Variants of an antibody Fv against a DUF1292 protein

The target is a DUF1292 domain-containing protein from Bacillales.

Target sequence: MSVTYKGKEITLVQDPYIDGVSGQRPHYKATGEDVEGNEYLVTWDVKDNWEEIEDESEMCDWNQYEVQQA

Starting Fv, numbered sequentially along each chain: VH: EVQLLESGGGLVQPGGSLRLSCAASGFPVLKYKMSWVRQAPGKGLEWVSSIMPFSSKAYYADSVKGRFTISRDNSKNTLYLQMNSLRAEDTAVYYCARVLFSVMGKSHEFDVWGQGTTVTVSS VL: QAVLTQPASLSASPGASASLTCTLRSGLSVGDYSIYWYQQKPGSPPQYLLRYKSDSNKQQGSGVPSRFSGSKDASANAGILLISGLQSEDEADYYCMIRQSPARVFGGGTKLTVL

In silico complex, binder last:
């Protein structure tokens, strides 16, 4: 799976996983790398109805993400 | 190392109640879908209940809905199954199990299991 | 009719292969499901082996030898667990499972004897 950031392709090095703080809205995150080996953190917000979703593949719009260079 | 350890099983009369516990180590139960799966003597496996990560949302098999309640205590890193109105057909070894979910459709359903705890419902 | 049907027992010789079937009831199509496989030895909990949906969508459990593999027989509406190079330690009960969200449905299990 890959995402795009400032015209660069960033390849995920792990499957997105859920994380957060107990009692608060969680998010999904994963580390990615560009072709030069730079590391990035990619995050996805869960949908508004996330608490009613059993199938975690539907938990996010996987085309809507935020990217930070590590 | 990742481990699950069930407790709380025993002998109970029909109509009685028990609470099972599943202590987890090596990972936080808050961050995983957690499930109970049971196995009646000489029979196969039957899914009982699941609880979602970061949520109190739970799902139940029709055979236990309304009688069983799954929950977790994140401060103790422990999963619970409250079993009420017990019936003879609830007699089984009860396992807790973890789901390692992958967004890419590559889920590890029940990748870690506990050793089980035995519930016997008999008059 | 059971959702998943497995033969109660199967025997095979050391070094040979065993093919364990998991047949979906009529009304369900094996092509629509990932088939999960578990091994259980006497007195022990089940252990995850692998998942198979297609050759491009499959997953081996951690530490599970490559001699364990999954496939499907669409004409039989069945998932298949293949164990090649059978060893005495492969003697166990084997369960298949499918996800019918939110439920998880297991087969009745097959006792594999290696003799």
């Amino acid at each position: 799976m890959s995402v795009t950031y400032k015209g660069k392709e960033i390849t995920l090095v792990q499957d997105p996983y859920i994380d957060g703080v107990s009692g608060q809205r969680p998010h999904y995150k994963a580390t990615g790398e560009d072709v030069e080996g730079n590391e990035y953190l990619v995050t996805w917000d869960v949908k508004d109805n996330w608490e009613e979703i059993e199938d975690e593949s539907e938990m996010c719009d996987w085309n809507q993400y935020e990217v930070q260079q590590a | 190392e990742v481990q699950l350890l069930e407790s709380g099983g025993g002998l109970v009369q029909p109509g009685g109640s028990l609470r099972l516990s599943c202590a987890a180590s090596g990972f936080p139960v808050l961050k995983y879908k957690m499930s109970w799966v049971r196995q009646a003597p000489g029979k196969g496996l039957e899914w009982v209940s699941s609880i979602m990560p970061f949520s109190s949302k739970a799902y139940y098999a029709d055979s236990v809905k309304g009688r069983f309640t799954i929950s977790r205590d994140n401060s103790k890193n422990t999963l619970y199954l409250q079993m009420n109105s017990l019936r003879a057909e609830d007699t089984a070894v009860y396992y807790c199990a973890r789901v390692l979910f992958s967004v890419m459709g590559k889920s590890h359903e029940f990748d870690v299991w506990g050793q089980g705890t035995t519930v016997t419902v008999s008059s | 009719q059971a959702v998943l049907t497995q033969p109660a027992s199967l025997s095979a010789s050391p070094g040979a292969s065993a093919s364990l079937t998991c047949t979906l009831r009529s009304g369900l199509s094996v092509g629509d499901y990932s088939i999960y496989w578990y091994q259980q030895k006497p007195g022990s909990p089940p252990q995850y082996l692998l998942r198979y949906k297609s050759d491009s969508n499959k997953q081996q459990g951690s530490g599970v030898p490559s001699r364990f593999s999954g496939s499907k027989d669409a004409s039989a509406n069945a998932g298949i667990l293949l164990i090649s190079g059978l060893q005495s330690e492969d003697e166990a009960d084997y369960y298949c499972m499918i996800r019918q969200s939110p439920a998880r449905v297991f087969g009745g299990g097959t006792k594999l004897t290696v003799l």

All structures and binding effects here are computed, and none has been tested by experiment.

Variant 1. The VH F54->E/VH S55->K/VL R104->Y variant, set against the starting template, is predicted to be a far weaker binder. In the template, VH F54 covers target I18, D19, G20, V21 and P26, VH S55 rests against target W50, and VL R104 forms a salt bridge with target E54. The variant cannot be placed reliably, so its contacts are unknown. A carboxylate on a largely nonpolar patch beside target D19 is a plausible liability, though no mutation is isolated.

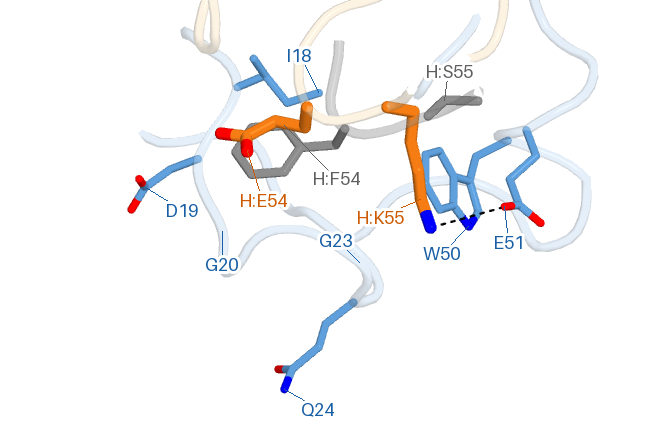
VH F54->E/S55->K, with old side chains in gray, new ones in orange, and target residues including I18, D19 and W50 in blue. These views use one predicted model apiece and draw its polar contacts as dashes; some don't hold up in repeat predictions, and the text doesn't count them.

Variant 2. The modeled complex suggests that VH Y59->H loosens binding relative to the template. The tyrosine lies against target E54, whereas the smaller histidine only grazes target E51, E52 and E54. VH M52 also moves its contact from target E54 to E51, and VL S101 loses its hydrogen bond to target E54. The larger ring probably helps keep that glutamate seated between the two chains.

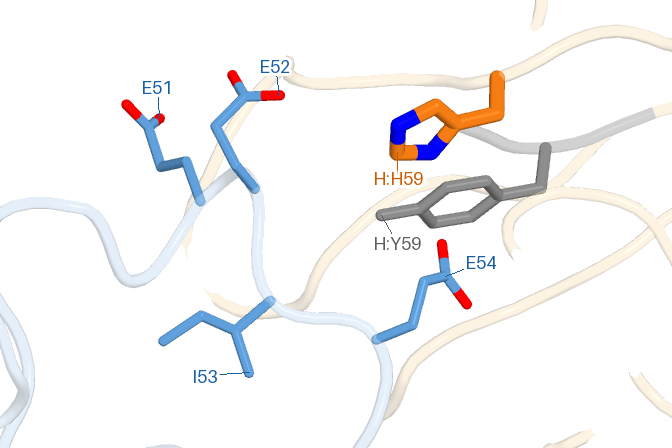
VH Y59->H with target E51, E52, I53 and E54.

Variant 3. As a result of VH L30->I/F54->L/S102->Y, predicted affinity drops. VH I30 hardly reaches target S22, which the leucine contacts. VH L54 keeps target I18, D19 and G20 but gives up V21 and P26, and VH Y102 replaces a hydrogen bond to target D15 with packing. VH S55 also leaves target W50, so thinner packing overall may explain the loss.

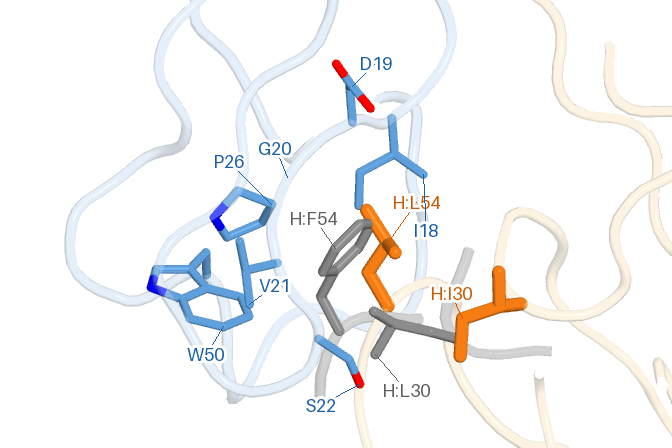
VH F54->L/L30->I with target I18 through S22, P26 and W50.

Variant 4. The computed effect of VH M104->F on binding is roughly neutral, and the template stays. The methionine touches target M1 and D15; the phenylalanine touches target M1, L12 and P16, while VH S102 adds packing against target D15. This looks like an even exchange between two hydrophobic side chains.

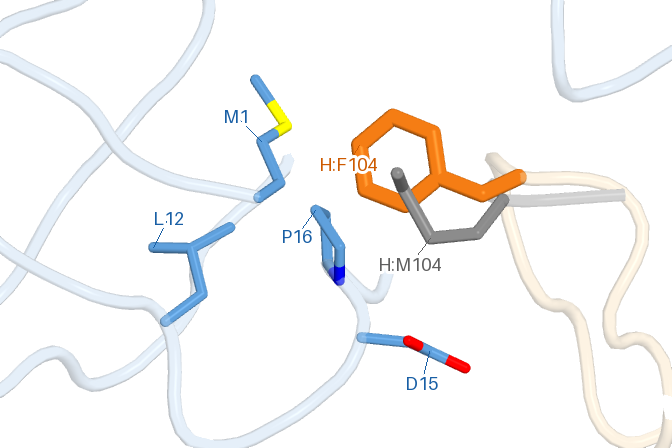
VH M104->F with target M1, L12, D15 and P16.

Variant 5. When VH K31->I/M52->H/M104->W is set against the template, its predicted binding is inferior. VH H52 trades packing on target E54 for contact with W50 and M59 and hydrogen bonds to the target backbone at W50 and I53. VH W104 keeps target M1 and D15 and adds L12 and P16. VH I31, however, loses the salt bridge to target D19 and merely brushes I18. The added contacts apparently do not repay what is lost at the two acids.

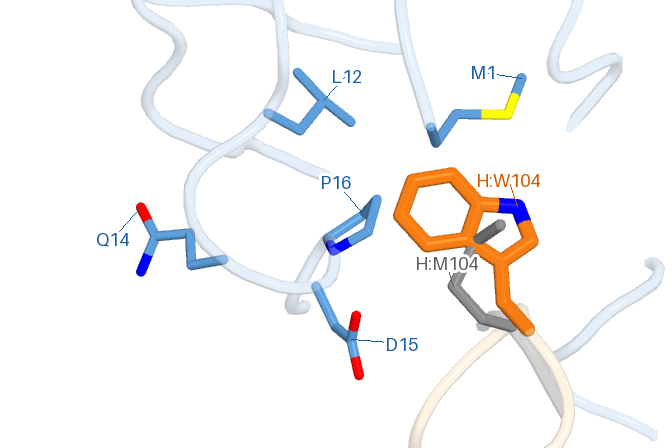
VH M104->W with target M1, L12, Q14, D15 and P16.

Variant 6. All told, the VH Y59->K/S102->K/M104->H variant is expected to bind far more weakly than the template. Both lysines find salt bridges, VH K59 with target E52 and VH K102 with target D15, the serine's former hydrogen-bond partner. Yet target E54 loses its contacts with VH positions 52 and 59 and with VL S101 and P102, and VH H104 retains little of the methionine's packing. Extra positive charge seems a poor substitute for fit, even on this acidic surface.

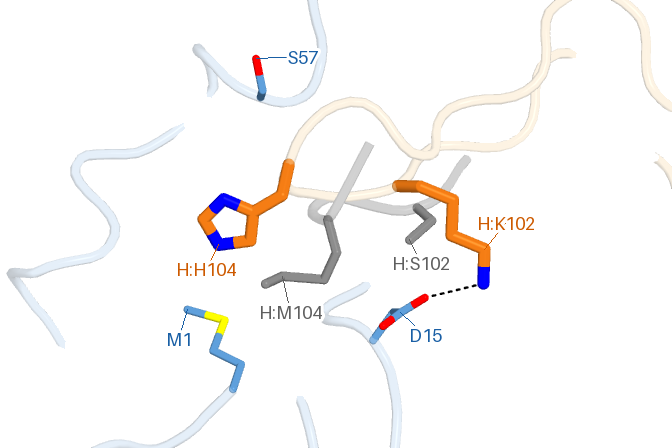
VH M104->H/S102->K with target M1, D15 and S57.

Variant 7. The VH K31->R/VH K33->R/VL S101->K variant is modeled as a much weaker binder than the template. VH R31 loses the salt bridge to target D19. VH R33 still pairs with target E54 but lacks the lysine's hydrogen bond to its backbone, and VL K101 leans on that glutamate without the serine's hydrogen bond. VH M52, VH Y59 and VL P102 all lose their packing there, suggesting that the longer side chains crowd the site.

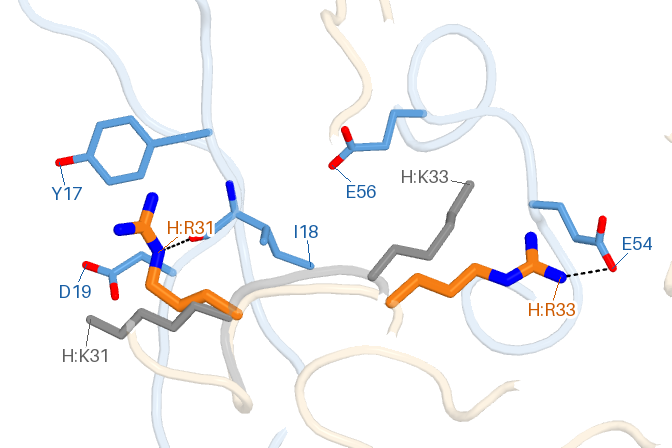
VH K33->R/K31->R with target Y17, I18, D19, E54 and E56.

Variant 8. The modeled complex suggests that VH F101->R/VL R99->K/VL S101->M loosens binding compared with the template. VH R101 keeps the phenylalanine's contact with target E56, loses S57, and hydrogen-bonds to the backbone of target E54. VL K99 drops the salt bridge to target D55, and VL M101 offers target E54 packing in place of a hydrogen bond. The same three residues as in variant 7 come away from that glutamate, which probably contributes.

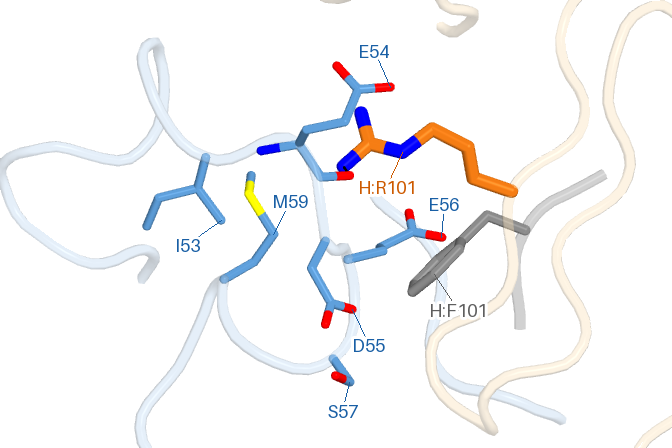
VH F101->R with target I53 through S57 and M59.

Variant 9. As a result of VH F54->V/S102->F/V103->L, predicted affinity rises, and this variant becomes the template. VH V54 gives up target V21 but keeps the rest of the patch and makes a main-chain hydrogen bond with target G23. VH F102 lies against target D15 where the serine hydrogen-bonds. VH L103 keeps target P16 and W62, exchanges Y28 for M1, and bonds to target D15 through its own backbone. Elsewhere, VH P53 reaches target E56 and VH N74 bonds to target S22, while VH K57 loses its salt bridge to target E52. The new backbone bonds may help, but no single mutation can take the credit.

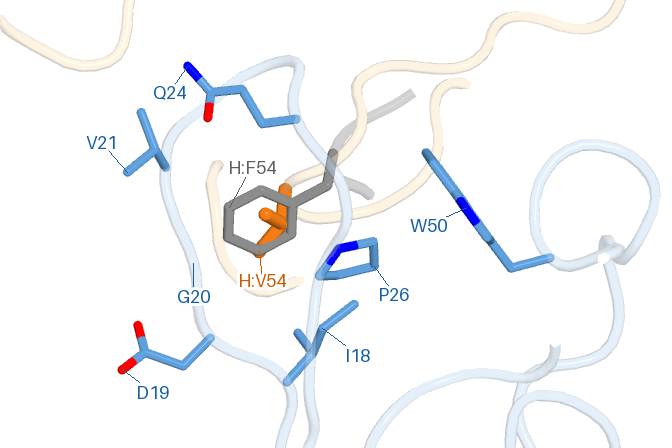
VH F54->V with target I18 through V21, Q24, P26 and W50.

Variant 10. The computed effect of VH V54->F on the new template is strongly detrimental. The ring touches the same four residues as the valine, but the bond to target G23 disappears and the Fv shifts on the target. Target E54 loses its backbone bond with VH K33 and its packing with VH M52, although VH K57 regains target E52. In this background, valine seems to allow a better seating of the whole interface.

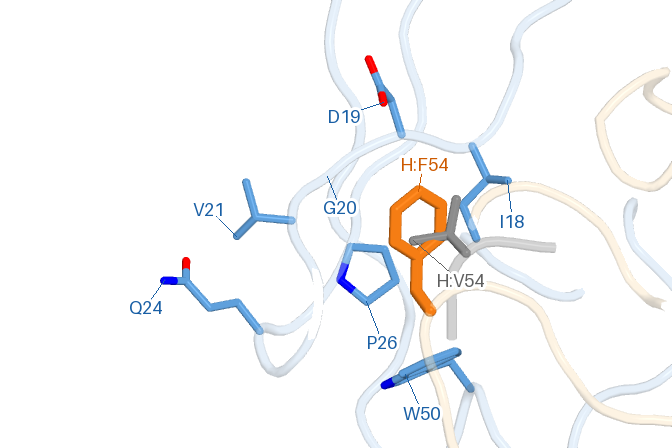
VH V54->F with target I18 through V21, Q24, P26 and W50.

Variant 11. When VL P102->N is set against the template, its predicted binding is far inferior. The proline sits against target E54, and with asparagine no dependable binding geometry emerges. Proline restricts the backbone, so it may hold CDR-L3 in shape around the glutamate, but there are no new contacts to check this against.

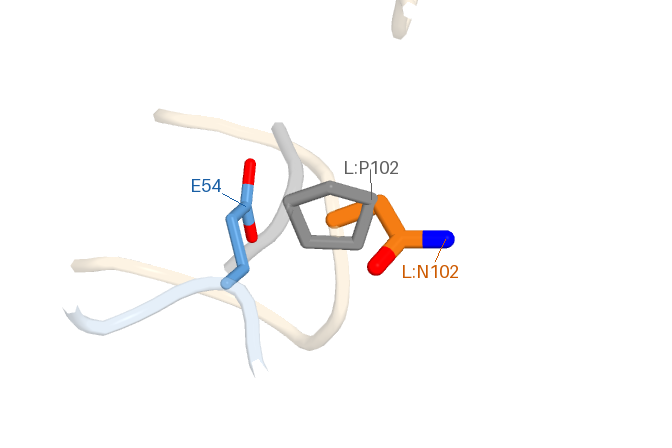
VL P102->N with target E54.

Variant 12. All told, the VL N57->D variant is expected to bind more strongly, and it becomes the template. Neither residue at this CDR-L2 position makes a persistent target contact. At a distance, VH K57 recovers its salt bridge to target E52, VH S55 touches target E51, and VH V54 gains target W50 while losing D19 and the G23 bond. VH P53 also leaves target E56. The effect appears indirect, and the contacts do not explain it.

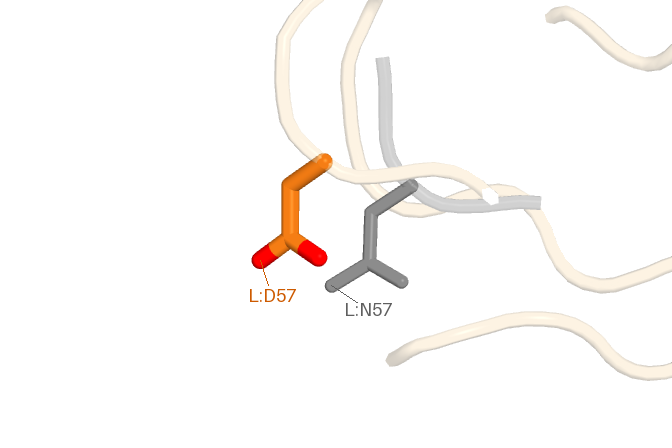
VL N57->D, with no target residue near enough to draw.

Variant 13. The VH V54->F variant, set against this template, is predicted to be a far weaker binder. The ring adds target D19 and V21 and loses W50. Over in CDR-H3, the backbones of VH L103 and M104 both lose their hydrogen bonds to target D15. Accommodating the ring here seems to cost contacts elsewhere, despite its broader local coverage.

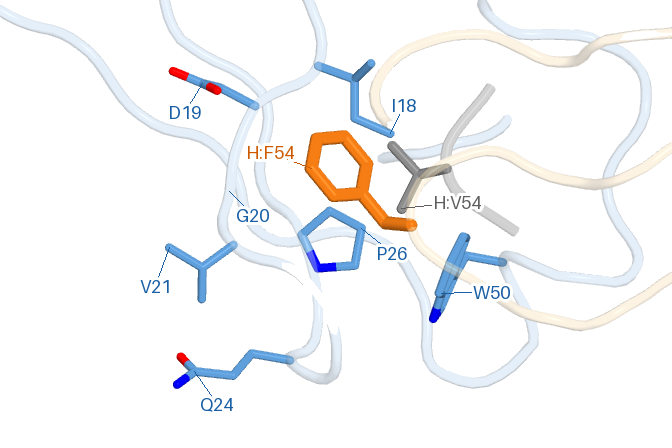
VH V54->F with target residues including I18, D19, V21, P26 and W50.

Variant 14. The modeled complex suggests that VH M104->E loosens binding versus the template. The methionine lies against target M1 and D15 and bonds to D15 through its backbone; the glutamate only skims target S57. VH L103 loses its bond to target D15, VH H108 its bond to target D55, and VL R99 its salt bridge to target E54, though VH F101 gains target Y28 and W62. Repulsion from target D15 and lost hydrophobic contact are likely causes.

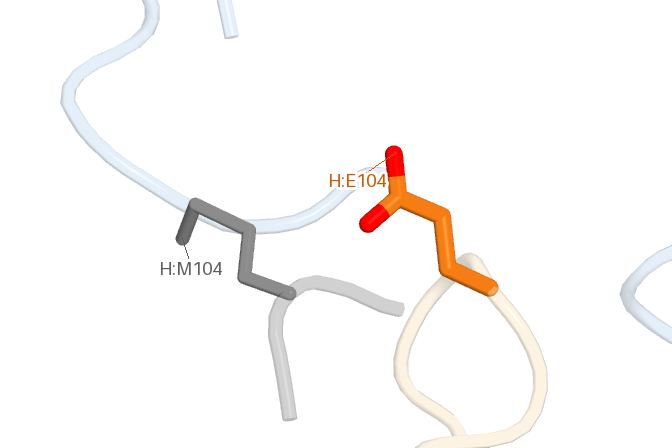
VH M104->E, with the old binder overlaid on the new pose and no target residue near enough to draw.

Variant 15. As a result of VH F101->M/VH F102->N/VL S101->E, predicted affinity falls sharply. In the template, VH F101 rests on target E56 and S57, VH F102 rests on target D15, and VL S101 hydrogen-bonds to target E54. The variant's placement is too uncertain to read contacts from. Removing two aromatic rings and putting an acid beside target E54 could each do harm.

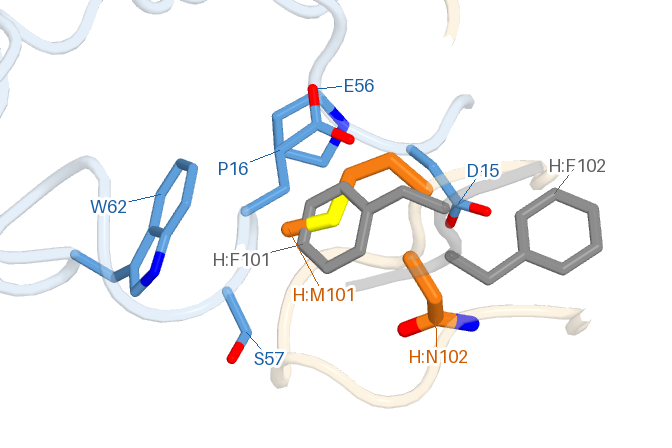
VH F101->M/F102->N with target D15, P16, E56, S57 and W62.

Variant 16. The computed effect of VH V54->F/VL R104->G is favorable, and both mutations enter the template. VH F54 again adds target D19 and V21 and loses W50, while VL G104 gives up the salt bridge to target E54. Several CDR-H3 contacts appear: VH F101 with target Y28, VH K106 with target S57, and VH H108 with the backbone of target E56. VH K33 loses its bond to the target E54 backbone, and VH M104 its packing on target D15. Only VL R104->G separates this variant from variant 13, so it accounts for the rescue, perhaps by making room for the complex to settle with both backbone bonds to target D15 intact. Its effect alongside VH V54 is untested.

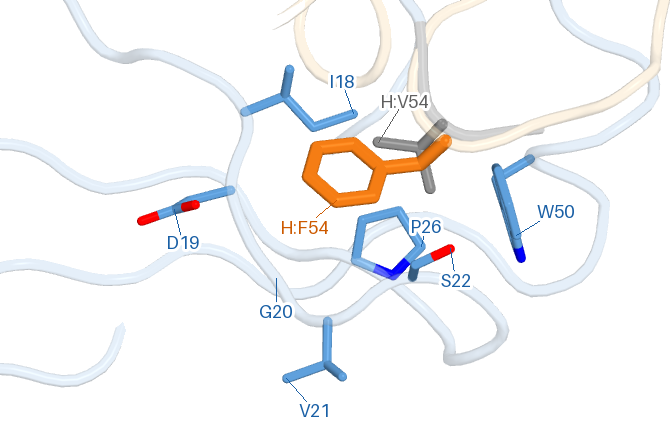
VH V54->F with target I18 through S22, P26 and W50.

Variant 16 is the best design overall, with a confidently modeled interface and far better predicted binding than the start. It carries VH S102->F/V103->L and VL N57->D/R104->G, with VH position 54 back at phenylalanine.

Final Fv: VH: EVQLLESGGGLVQPGGSLRLSCAASGFPVLKYKMSWVRQAPGKGLEWVSSIMPFSSKAYYADSVKGRFTISRDNSKNTLYLQMNSLRAEDTAVYYCARVLFFLMGKSHEFDVWGQGTTVTVSS VL: QAVLTQPASLSASPGASASLTCTLRSGLSVGDYSIYWYQQKPGSPPQYLLRYKSDSDKQQGSGVPSRFSGSKDASANAGILLISGLQSEDEADYYCMIRQSPAGVFGGGTKLTVL

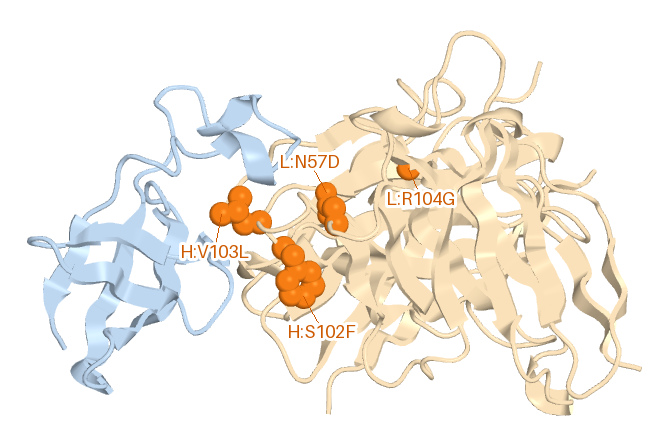
The whole final complex, with the target in pale blue, the binder in pale orange, and side chains that differ from the start as orange spheres.

The predictions favor a binder that fits closely around target E54, with salt bridges from VH K33 and VL R99, a hydrogen bond from the small VL S101, and packing from VH M52, VH Y59 and VL P102. Lysines at VH 31 and 57 pair with target D19 and E52. In CDR-H3, they favor aromatic rings at VH 101 and 102, leucine at VH 103 against target P16 and W62, and a hydrophobic residue at VH 104, with the backbone of the last two bonded to target D15. Aspartate at VL 57 is preferred for reasons that remain unclear.

The target patch around I18, G20 and P26 suits a nonpolar residue at VH 54, with its size depending on context: alongside VH F102 and L103, valine is preferred while VL R104 remains, and phenylalanine does well once that arginine becomes glycine. The predictions disfavor glutamate at VH 104, histidine at VH 59 and asparagine at VL 102. Less certainly, because the evidence comes from combined mutations, they argue against acids at VH 54 or VL 101, and against adding positive charge at the expense of the fit around target E54.